The target is the minor tail protein from Caudoviricetes.

Target sequence: MIDAVTASLLNGDHIGHIIEFDWLFPASLVKARVSGELREIHHASEGYVDVWLSNSASGEKEEFSIYVGKKVDVHT

Starting nanobody, numbered sequentially along the chain: EVQLVESGGGLVQPGRSLTLSCAASGFTVILLDTGWYRQAPGKQRELVAAIVPRRIYYADSVKGRFTISRDNAKNSIYLQMNSLRPEDTALYYCAAYDSRIDEFYWGQGTQVTVSS

This is the structural model for those sequences.
Amino acid sequence: MIDAVTASLLNGDHIGHIIEFDWLFPASLVKARVSGELREIHHASEGYVDVWLSNSASGEKEEFSIYVGKKVDVHT
Amino acid sequence: EVQLVESGGGLVQPGRSLTLSCAASGFTVILLDTGWYRQAPGKQRELVAAIVPRRIYYADSVKGRFTISRDNAKNSIYLQMNSLRPEDTALYYCAAYDSRIDEFYWGQGTQVTVSS
């Protein structure tokens, strides 16, 4: 099951779930789809949300900063 | 209605500085990816600098010479261009991308010409 939320609504219940969102590379304007297990979330008053995603095969995390209104798909 | 209006272009001598401005209306600059792109005659458009959440990108050819910034109170984006070279001659465009609706917005461009 996949639920769509805005990034501002990501919370502790989403930790451990796979999330997905669109990503733009500014130099090429190529659009990609990012997917990973949500490990950490940081909310602040800056208009964006920081997320850390992982894959259990690695243990390493990747940090993404996304605007609070961005659509995020959460696998439940 | 979204609008981006560039200003500050002109003819300058090599080694001099110039500041480009981009006034945005119809959206708030801190909510979108924003940047500067340029196109020289006979060449493809290229990234100069971009602001995204927590990151600023620069083309390798301008690193250390150009600085992108924004002023949230004035809803404006700036490009400070130092140590200008003839190779920087191009039409400079302000751009914004709204990922919520997959829309790009472009200004009309401002010409920068660097020559003796």
């Amino acid at each position: 099951m996949i639920d769509a939320v805005t990034a501002s609504l990501l919370n502790g219940d989403h930790i451990g779930h796979i999330i997905e969102f669109d990503w733009l590379f500014p130099a090429s304007l190529v659009k990609a789809r990012v997917s990973g297990e949500l490990r950490e979330i940081h909310h602040a008053s800056e208009g964006y949300v920081d997320v850390w995603l992982s894959n259990s095969a690695s243990g390493e995390k990747e940090e993404f900063s996304i605007y609070v209104g961005k659509k995020v798909d959460v696998h439940t | 209605e979204v609008q981006l209006v560039e200003s500050g272009g002109g003819l300058v001598q090599p080694g001099r500085s110039l500041t480009l401005s981009c006034a945005a209306s119809g959206f708030t600059v801190i909510l979108l990816d924003t940047g500067w792109y340029r196109q020289a005659p006979g060449k493809q458009r290229e990234l100069v600098a971009a602001i995204v959440p927590r990151r600023i990108y620069y083309a390798d050819s301008v690193k250390g010479r150009f600085t992108i910034s924004r002023d949230n109170a004035k809803n404006s984006i700036y490009l400070q261009m130092n140590s200008l070279r003839p190779e920087d001659t191009a039409l400079y465009y302000c751009a914004a991308y709204d990922s919520r609706i997959d829309e790009f917005y472009w200004g009309q461009g401002t010409q920068v010409t660097v020559s003796s």

All structures and outcomes here are computed predictions, with no laboratory measurement behind them.

Once L32R and V52L are introduced, the nanobody is predicted to bind more weakly. In the starting design, Leu32 of CDR1 forms a backbone hydrogen bond to target Tyr67, while Val52 of CDR2 only grazes target Pro26 and Tyr67. The mutant cannot be placed reliably on the target, so its contacts offer no explanation, and neither edit can be blamed alone. The starting design remains the running best.

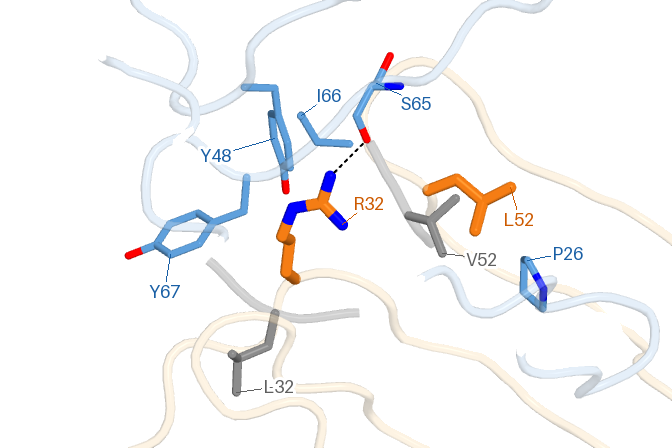
The L32R and V52L edits with target Pro26, Tyr48, Ser65, Ile66 and Tyr67, showing old side chains in gray, new ones in orange and target residues in blue. Dashes in these pictures mark polar contacts in a single prediction; the text goes by what most predictions agree on, which may be fewer bonds.

The pair R54M and F104Y, compared with the running best, is predicted to reduce affinity. Arg54 in CDR2 lies against target Tyr48 and Ser65 and forms a salt bridge with Asp50, while Phe104 in CDR3 covers target Leu24 and Leu29. Methionine cannot supply that salt bridge, and tyrosine brings a hydroxyl to a nonpolar patch. Either might matter, but the mutant has no dependable bound structure to consult. Both edits are dropped.

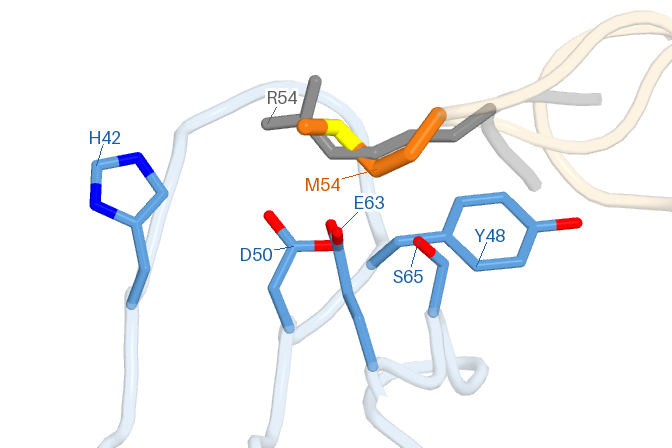
The R54M edit with target Tyr48, Asp50, Glu63 and Ser65.

The R54K and F104L mutant, set against the running best, is modelled as a stronger binder. The binder's Lys54 keeps the salt bridge to target Asp50 and still rests on Tyr48 and Ser65, and its Leu104 retains contact with target Leu29. Preserving a positive charge at one site and a nonpolar side chain at the other plausibly suits both surfaces, although no new contact accounts for the gain. Both edits enter the running best.

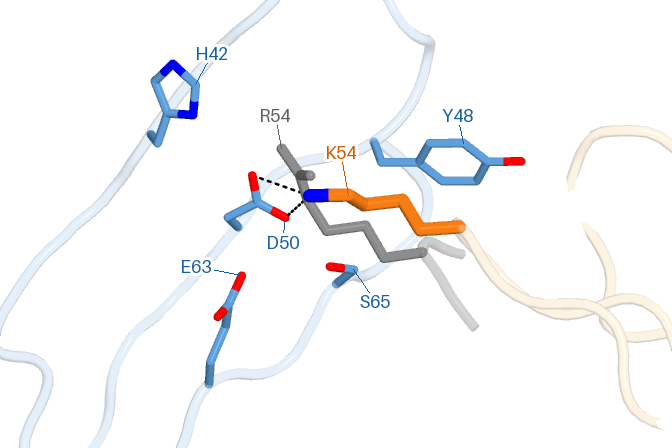
The R54K edit with target Tyr48, Asp50, Glu63 and Ser65.

Should the binder carry L31G and D102N, its affinity is expected to rise. Position 31 in CDR1 only brushes the target as either leucine or glycine. Asp102 in CDR3 forms a salt bridge with target Lys31 but also sits near the like charge of target Asp22. Asparagine gives up the bridge while keeping the packing against both residues and the backbone hydrogen bond to Lys31. Relief of repulsion may help, though this mutant does not separate the edits. Both are carried forward.

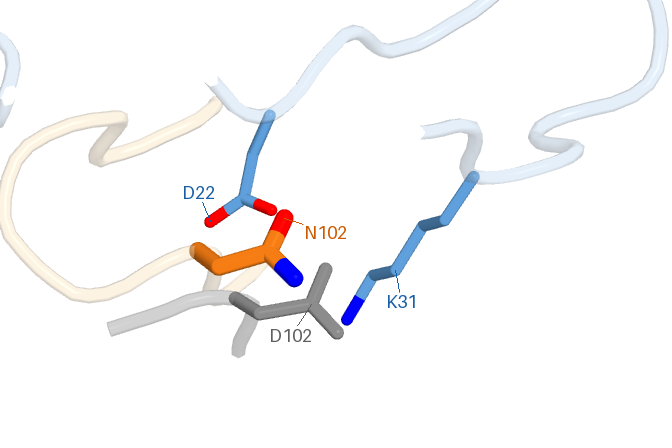
The D102N edit with target Asp22 and Lys31.

For binding to the target, Y57W with Y97N is predicted to be harmful. Tyr57 in CDR2 rests on target Pro26, a common pairing of rings, whereas the larger tryptophan finds no consistent contact. In CDR3, Asn97 still touches target Leu24 as the tyrosine does, but the binder's Asn102 shifts from target Lys31 to Trp23. The cost could arise in either loop, and neither edit is kept.

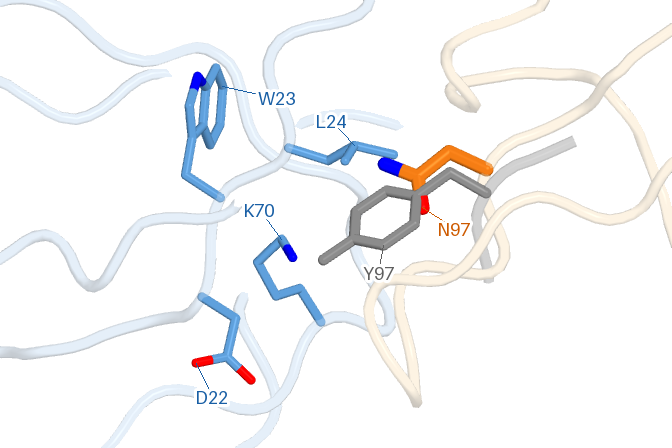
The Y97N edit with target Asp22, Trp23, Leu24 and Lys70.

Once T28F and Y97Q are introduced, the modelled binding is neither tighter nor weaker. Thr28 in CDR1 only skims target Tyr67, and phenylalanine gains no lasting hold there. The binder's Gln97 gives up the tyrosine's packing on target Leu24, while other CDR3 contacts rearrange, with Asn102 adding a hydrogen bond to the backbone of target Trp23. Losses and gains may cancel, which suggests that the ring of Tyr97 is replaceable. The running best is unchanged.

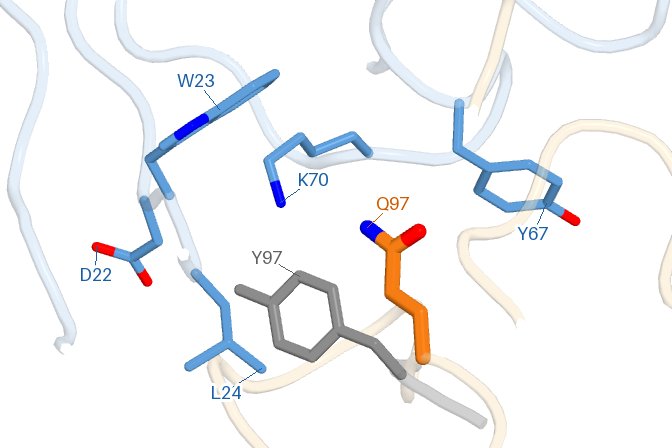
The Y97Q edit with target Trp23, Leu24, Tyr67 and Lys70.

The combination of K54L and N102H, compared with the running best, is predicted to reduce affinity sharply. In the running best, Lys54 forms salt bridges with target Asp50 and Glu63, and Asn102 fits against target Asp22 and Lys31. Leucine cannot pair with the acids, and histidine puts a bulkier ring in place of the amide. No reliable complex emerges to show which matters more, and both edits are discarded.

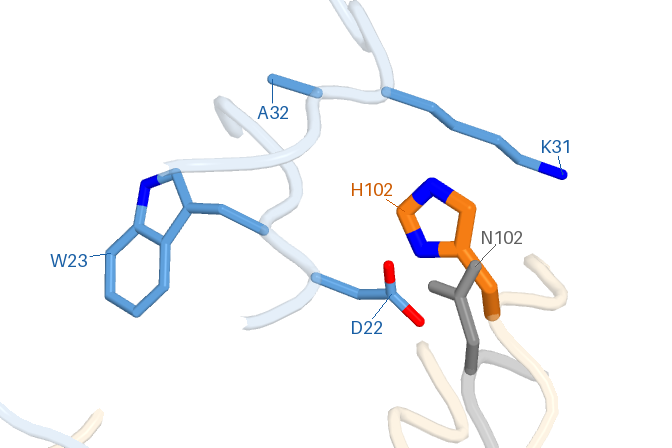
The N102H edit with target Asp22, Trp23, Lys31 and Ala32.

The N102D mutant, set against the running best, is computed to be a weaker binder. This reversal isolates position 102, since the binder's Gly31 stays in place. Aspartate restores the salt bridge to target Lys31 but again approaches target Asp22, and the binder's Leu104 loses contact with target Leu24. A salt bridge, it seems, need not pay when a like charge lies beside it. Asn102 is retained.

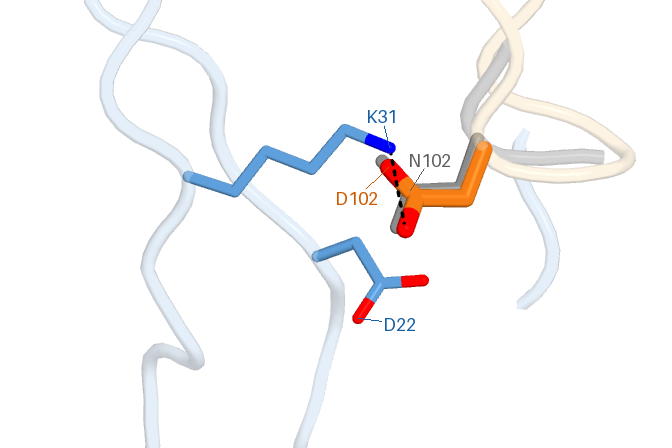
The N102D edit with target Asp22 and Lys31.

Should the binder carry L32S, its affinity is expected to hold roughly steady. The binder's Leu32 now leans on target Tyr67, and serine exchanges that packing for a backbone hydrogen bond to the same residue. CDR2 gains some contact with the target as CDR3 loses some. A large nonpolar side chain therefore appears unnecessary here, but the running best keeps leucine.

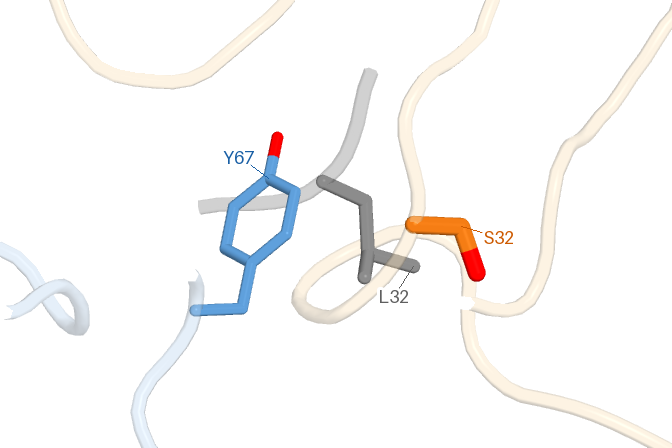
The L32S edit with target Tyr67.

For binding to the target, K54Y is predicted to be very harmful. The edit replaces the binder's lysine, which pairs with target Asp50 and Glu63, with a neutral ring, and the mutant has no well-defined placement. As a lone edit, it shows directly that this position matters. Methionine, leucine and tyrosine all appear in poorer mutants, so the likely requirement is a positive charge on a flexible chain. Lys54 stays.

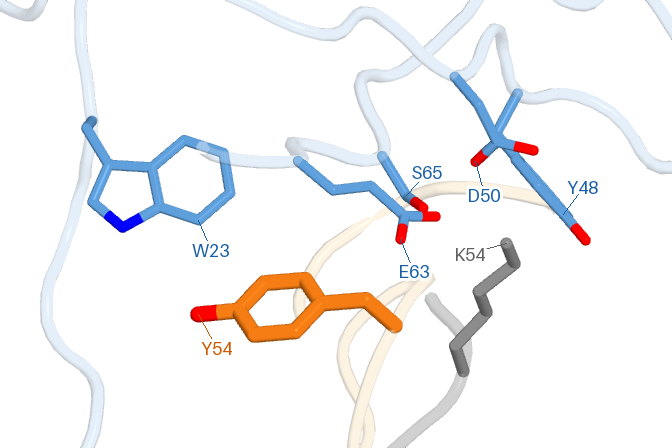
The K54Y edit with target Tyr48, Asp50, Glu63 and Ser65.

Once S99K is introduced, the predicted binding becomes much weaker. Ser99 in CDR3 sits against target Lys70, so the edit puts a long, positive side chain beside another. Repulsion and crowding are both reasonable inferences, although the mutant's position on the target is too uncertain to confirm either. The running best keeps serine.

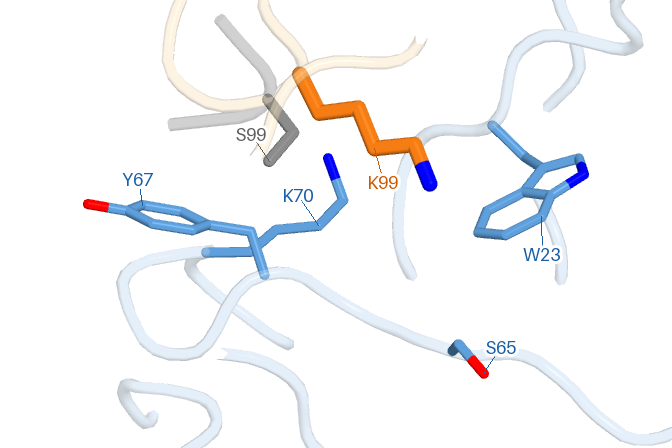
The S99K edit with target Trp23, Ser65, Tyr67 and Lys70.

R100V, compared with the running best, is predicted to leave affinity about the same. Arg100 in CDR3 lies along target Tyr67 and Gly69, whereas valine makes no persistent contact. Elsewhere, the binder's Pro53 gains packing on target Ile66 and Tyr67 and its Lys54 on target Ser65, while its Leu32 leaves Tyr67. The arginine's contacts seem either to be worth little or to be compensated. The edit is not adopted.

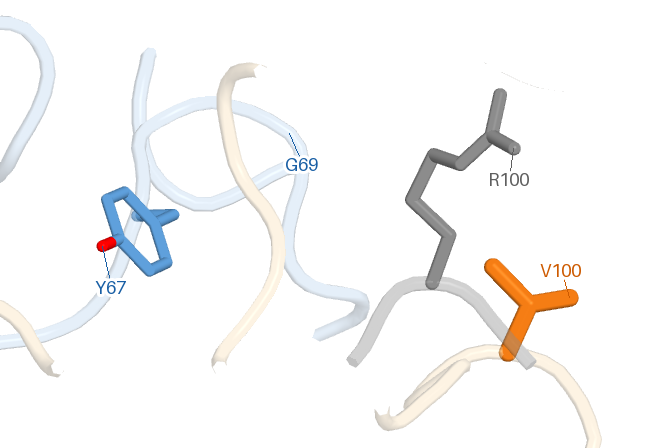
The R100V edit with target Tyr67 and Gly69.

The R100E mutant, set against the running best, is modelled as a stronger binder. Position 100 leaves target Tyr67 and Gly69, and the new glutamate settles against target Lys71. The shifts elsewhere match those seen with valine, which points to the glutamate itself as the source of the gain. An acid plausibly suits the neighbourhood of target Lys70 and Lys71 better than arginine does, though no salt bridge is seen. R100E joins the running best.

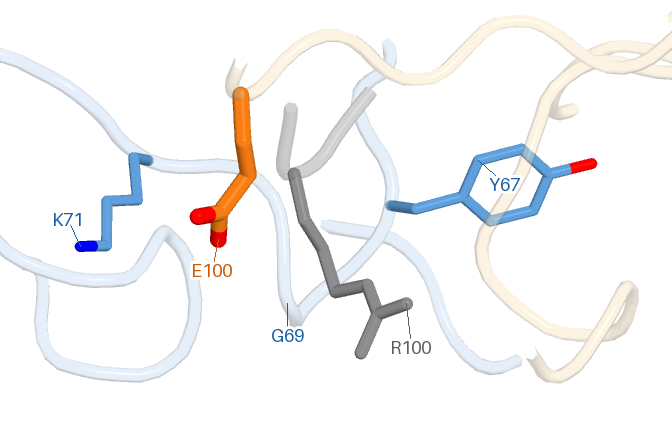
The R100E edit with target Tyr67, Gly69 and Lys71.

Should the binder carry V52Y and N102Q, its affinity is expected to fall steeply. The binder's Val52 hardly reaches the target, whereas Tyr52 meets target Trp23 and Pro26 and forms a hydrogen bond to the backbone of Leu24. Its Gln102 keeps the backbone hydrogen bond to target Lys31 and adds a hydrogen bond to Asp22, but no longer packs against Lys31. Binder Ser99 also parts from target Lys70. These mixed changes do not explain so large a drop, and both edits are rejected.

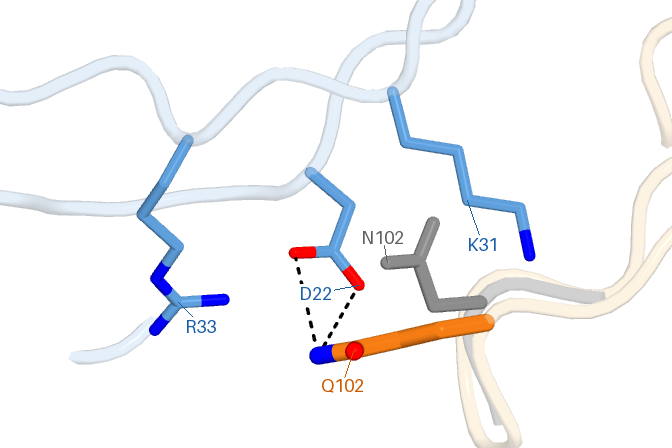
The N102Q edit with target Asp22, Lys31 and Arg33.

For binding to the target, I30T with E100H is predicted to make little difference. Position 30 in CDR1 remains at the fringe of target Tyr67. The binder's His100 trades the glutamate's contact with target Lys71 for a hydrogen bond to the backbone of target Gly69. Negative charge may thus be optional here, provided that a polar side chain engages this stretch without arginine's full positive charge. The running best keeps Ile30 and Glu100.

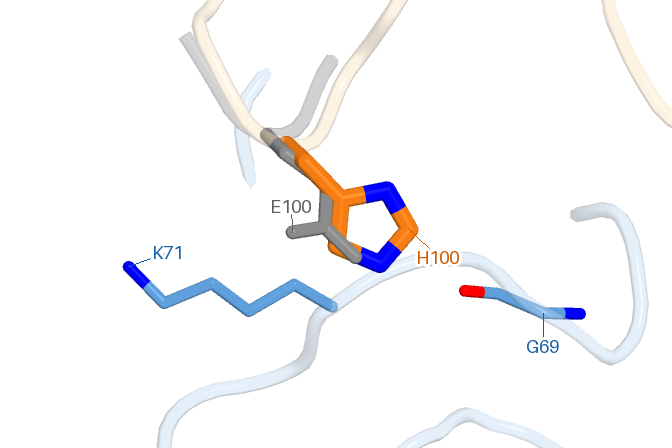
The E100H edit with target Gly69 and Lys71.

Once P53M is introduced, the nanobody is computed to bind far more weakly. Pro53 in CDR2 nestles against target Tyr48, Ser65, Ile66 and Tyr67, and methionine touches the same residues. Although some contacts form elsewhere, the binder loses the hydrogen bond from its framework Arg70 to target Tyr67, the salt bridge from its Glu103 to target Lys31, and the packing of its Ser99 on target Lys70. The compact, rigid proline may set a loop shape on which the wider interface depends. It is retained.

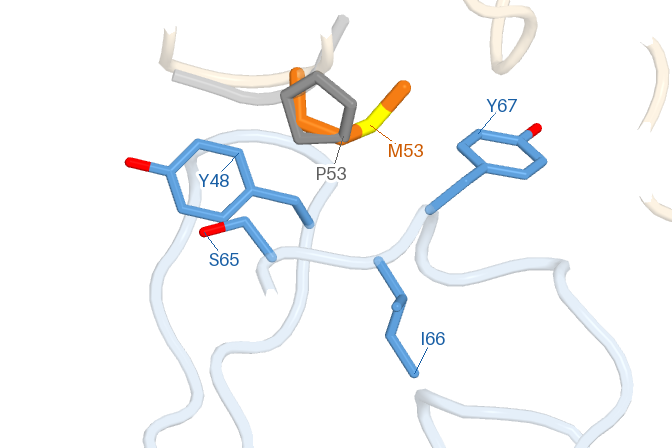
The P53M edit with target Tyr48, Ser65, Ile66 and Tyr67.

The pair V52L and N102D, compared with the running best, is predicted to reduce affinity greatly. The binder's Leu52 reaches target Pro26, and its Asp102 again pairs with target Lys31 at the price of nearing Asp22. Binder Glu103 loses its own salt bridge to Lys31, and Ser99 loses contact with target Lys70. N102D alone costs less in an earlier background, which hints that V52L adds to the damage. Neither edit is kept.

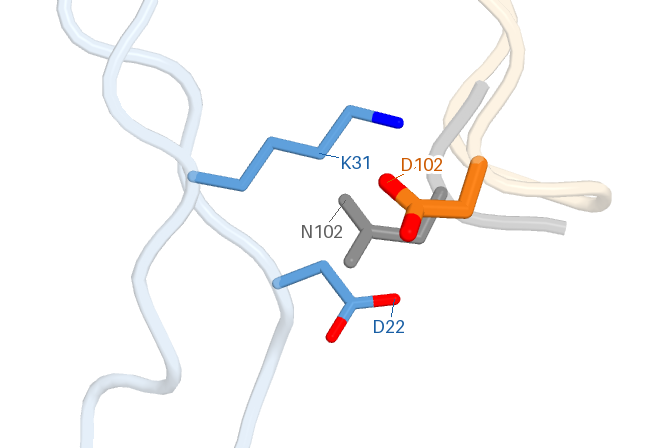
The N102D edit with target Asp22 and Lys31.

The best design overall carries L31G, R54K, R100E, D102N and F104L. It is predicted to bind far better than the starting nanobody, with moderate confidence in the modelled interface.

Final sequence: EVQLVESGGGLVQPGRSLTLSCAASGFTVIGLDTGWYRQAPGKQRELVAAIVPKRIYYADSVKGRFTISRDNAKNSIYLQMNSLRPEDTALYYCAAYDSEINELYWGQGTQVTVSS

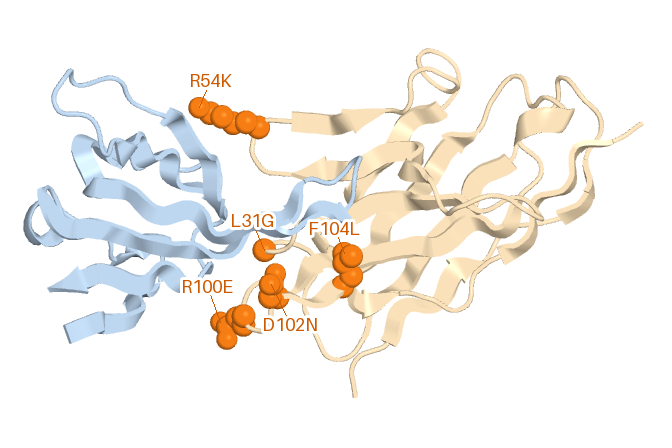
The whole final complex, with the target in pale blue, the binder in pale orange and the side chains that differ from the start as orange spheres.

The predictions favor a binder that holds this target mainly through CDR2 and CDR3. In CDR2, they favor proline at 53 against target Tyr48 and Ser65 to Tyr67, followed by a flexible positive residue at 54, here lysine, facing target Asp50 and Glu63. In CDR3, they favor a small residue such as serine at 99 beside target Lys70, glutamate or perhaps histidine at 100, and neutral asparagine at 102 against target Asp22 and Lys31, leaving the salt bridge with Lys31 to binder Glu103.

The target's nonpolar stretch of Leu24, Pro26, Ala27 and Leu29 is covered by the binder's Tyr37, Leu47, Tyr57, Tyr97, Leu104 and Trp106, although no mutant isolates their separate roles. Binder positions 28, 30 and 32 appear to tolerate some change.

The predictions disfavor losing the charge at binder position 54, or placing methionine at 53, lysine at 99 or aspartate at 102. Larger side chains at 52, 57 and 102 are also suspect, though they appear only in paired edits. Throughout, compatible charge and fit seem to be better guides to predicted affinity than added contact.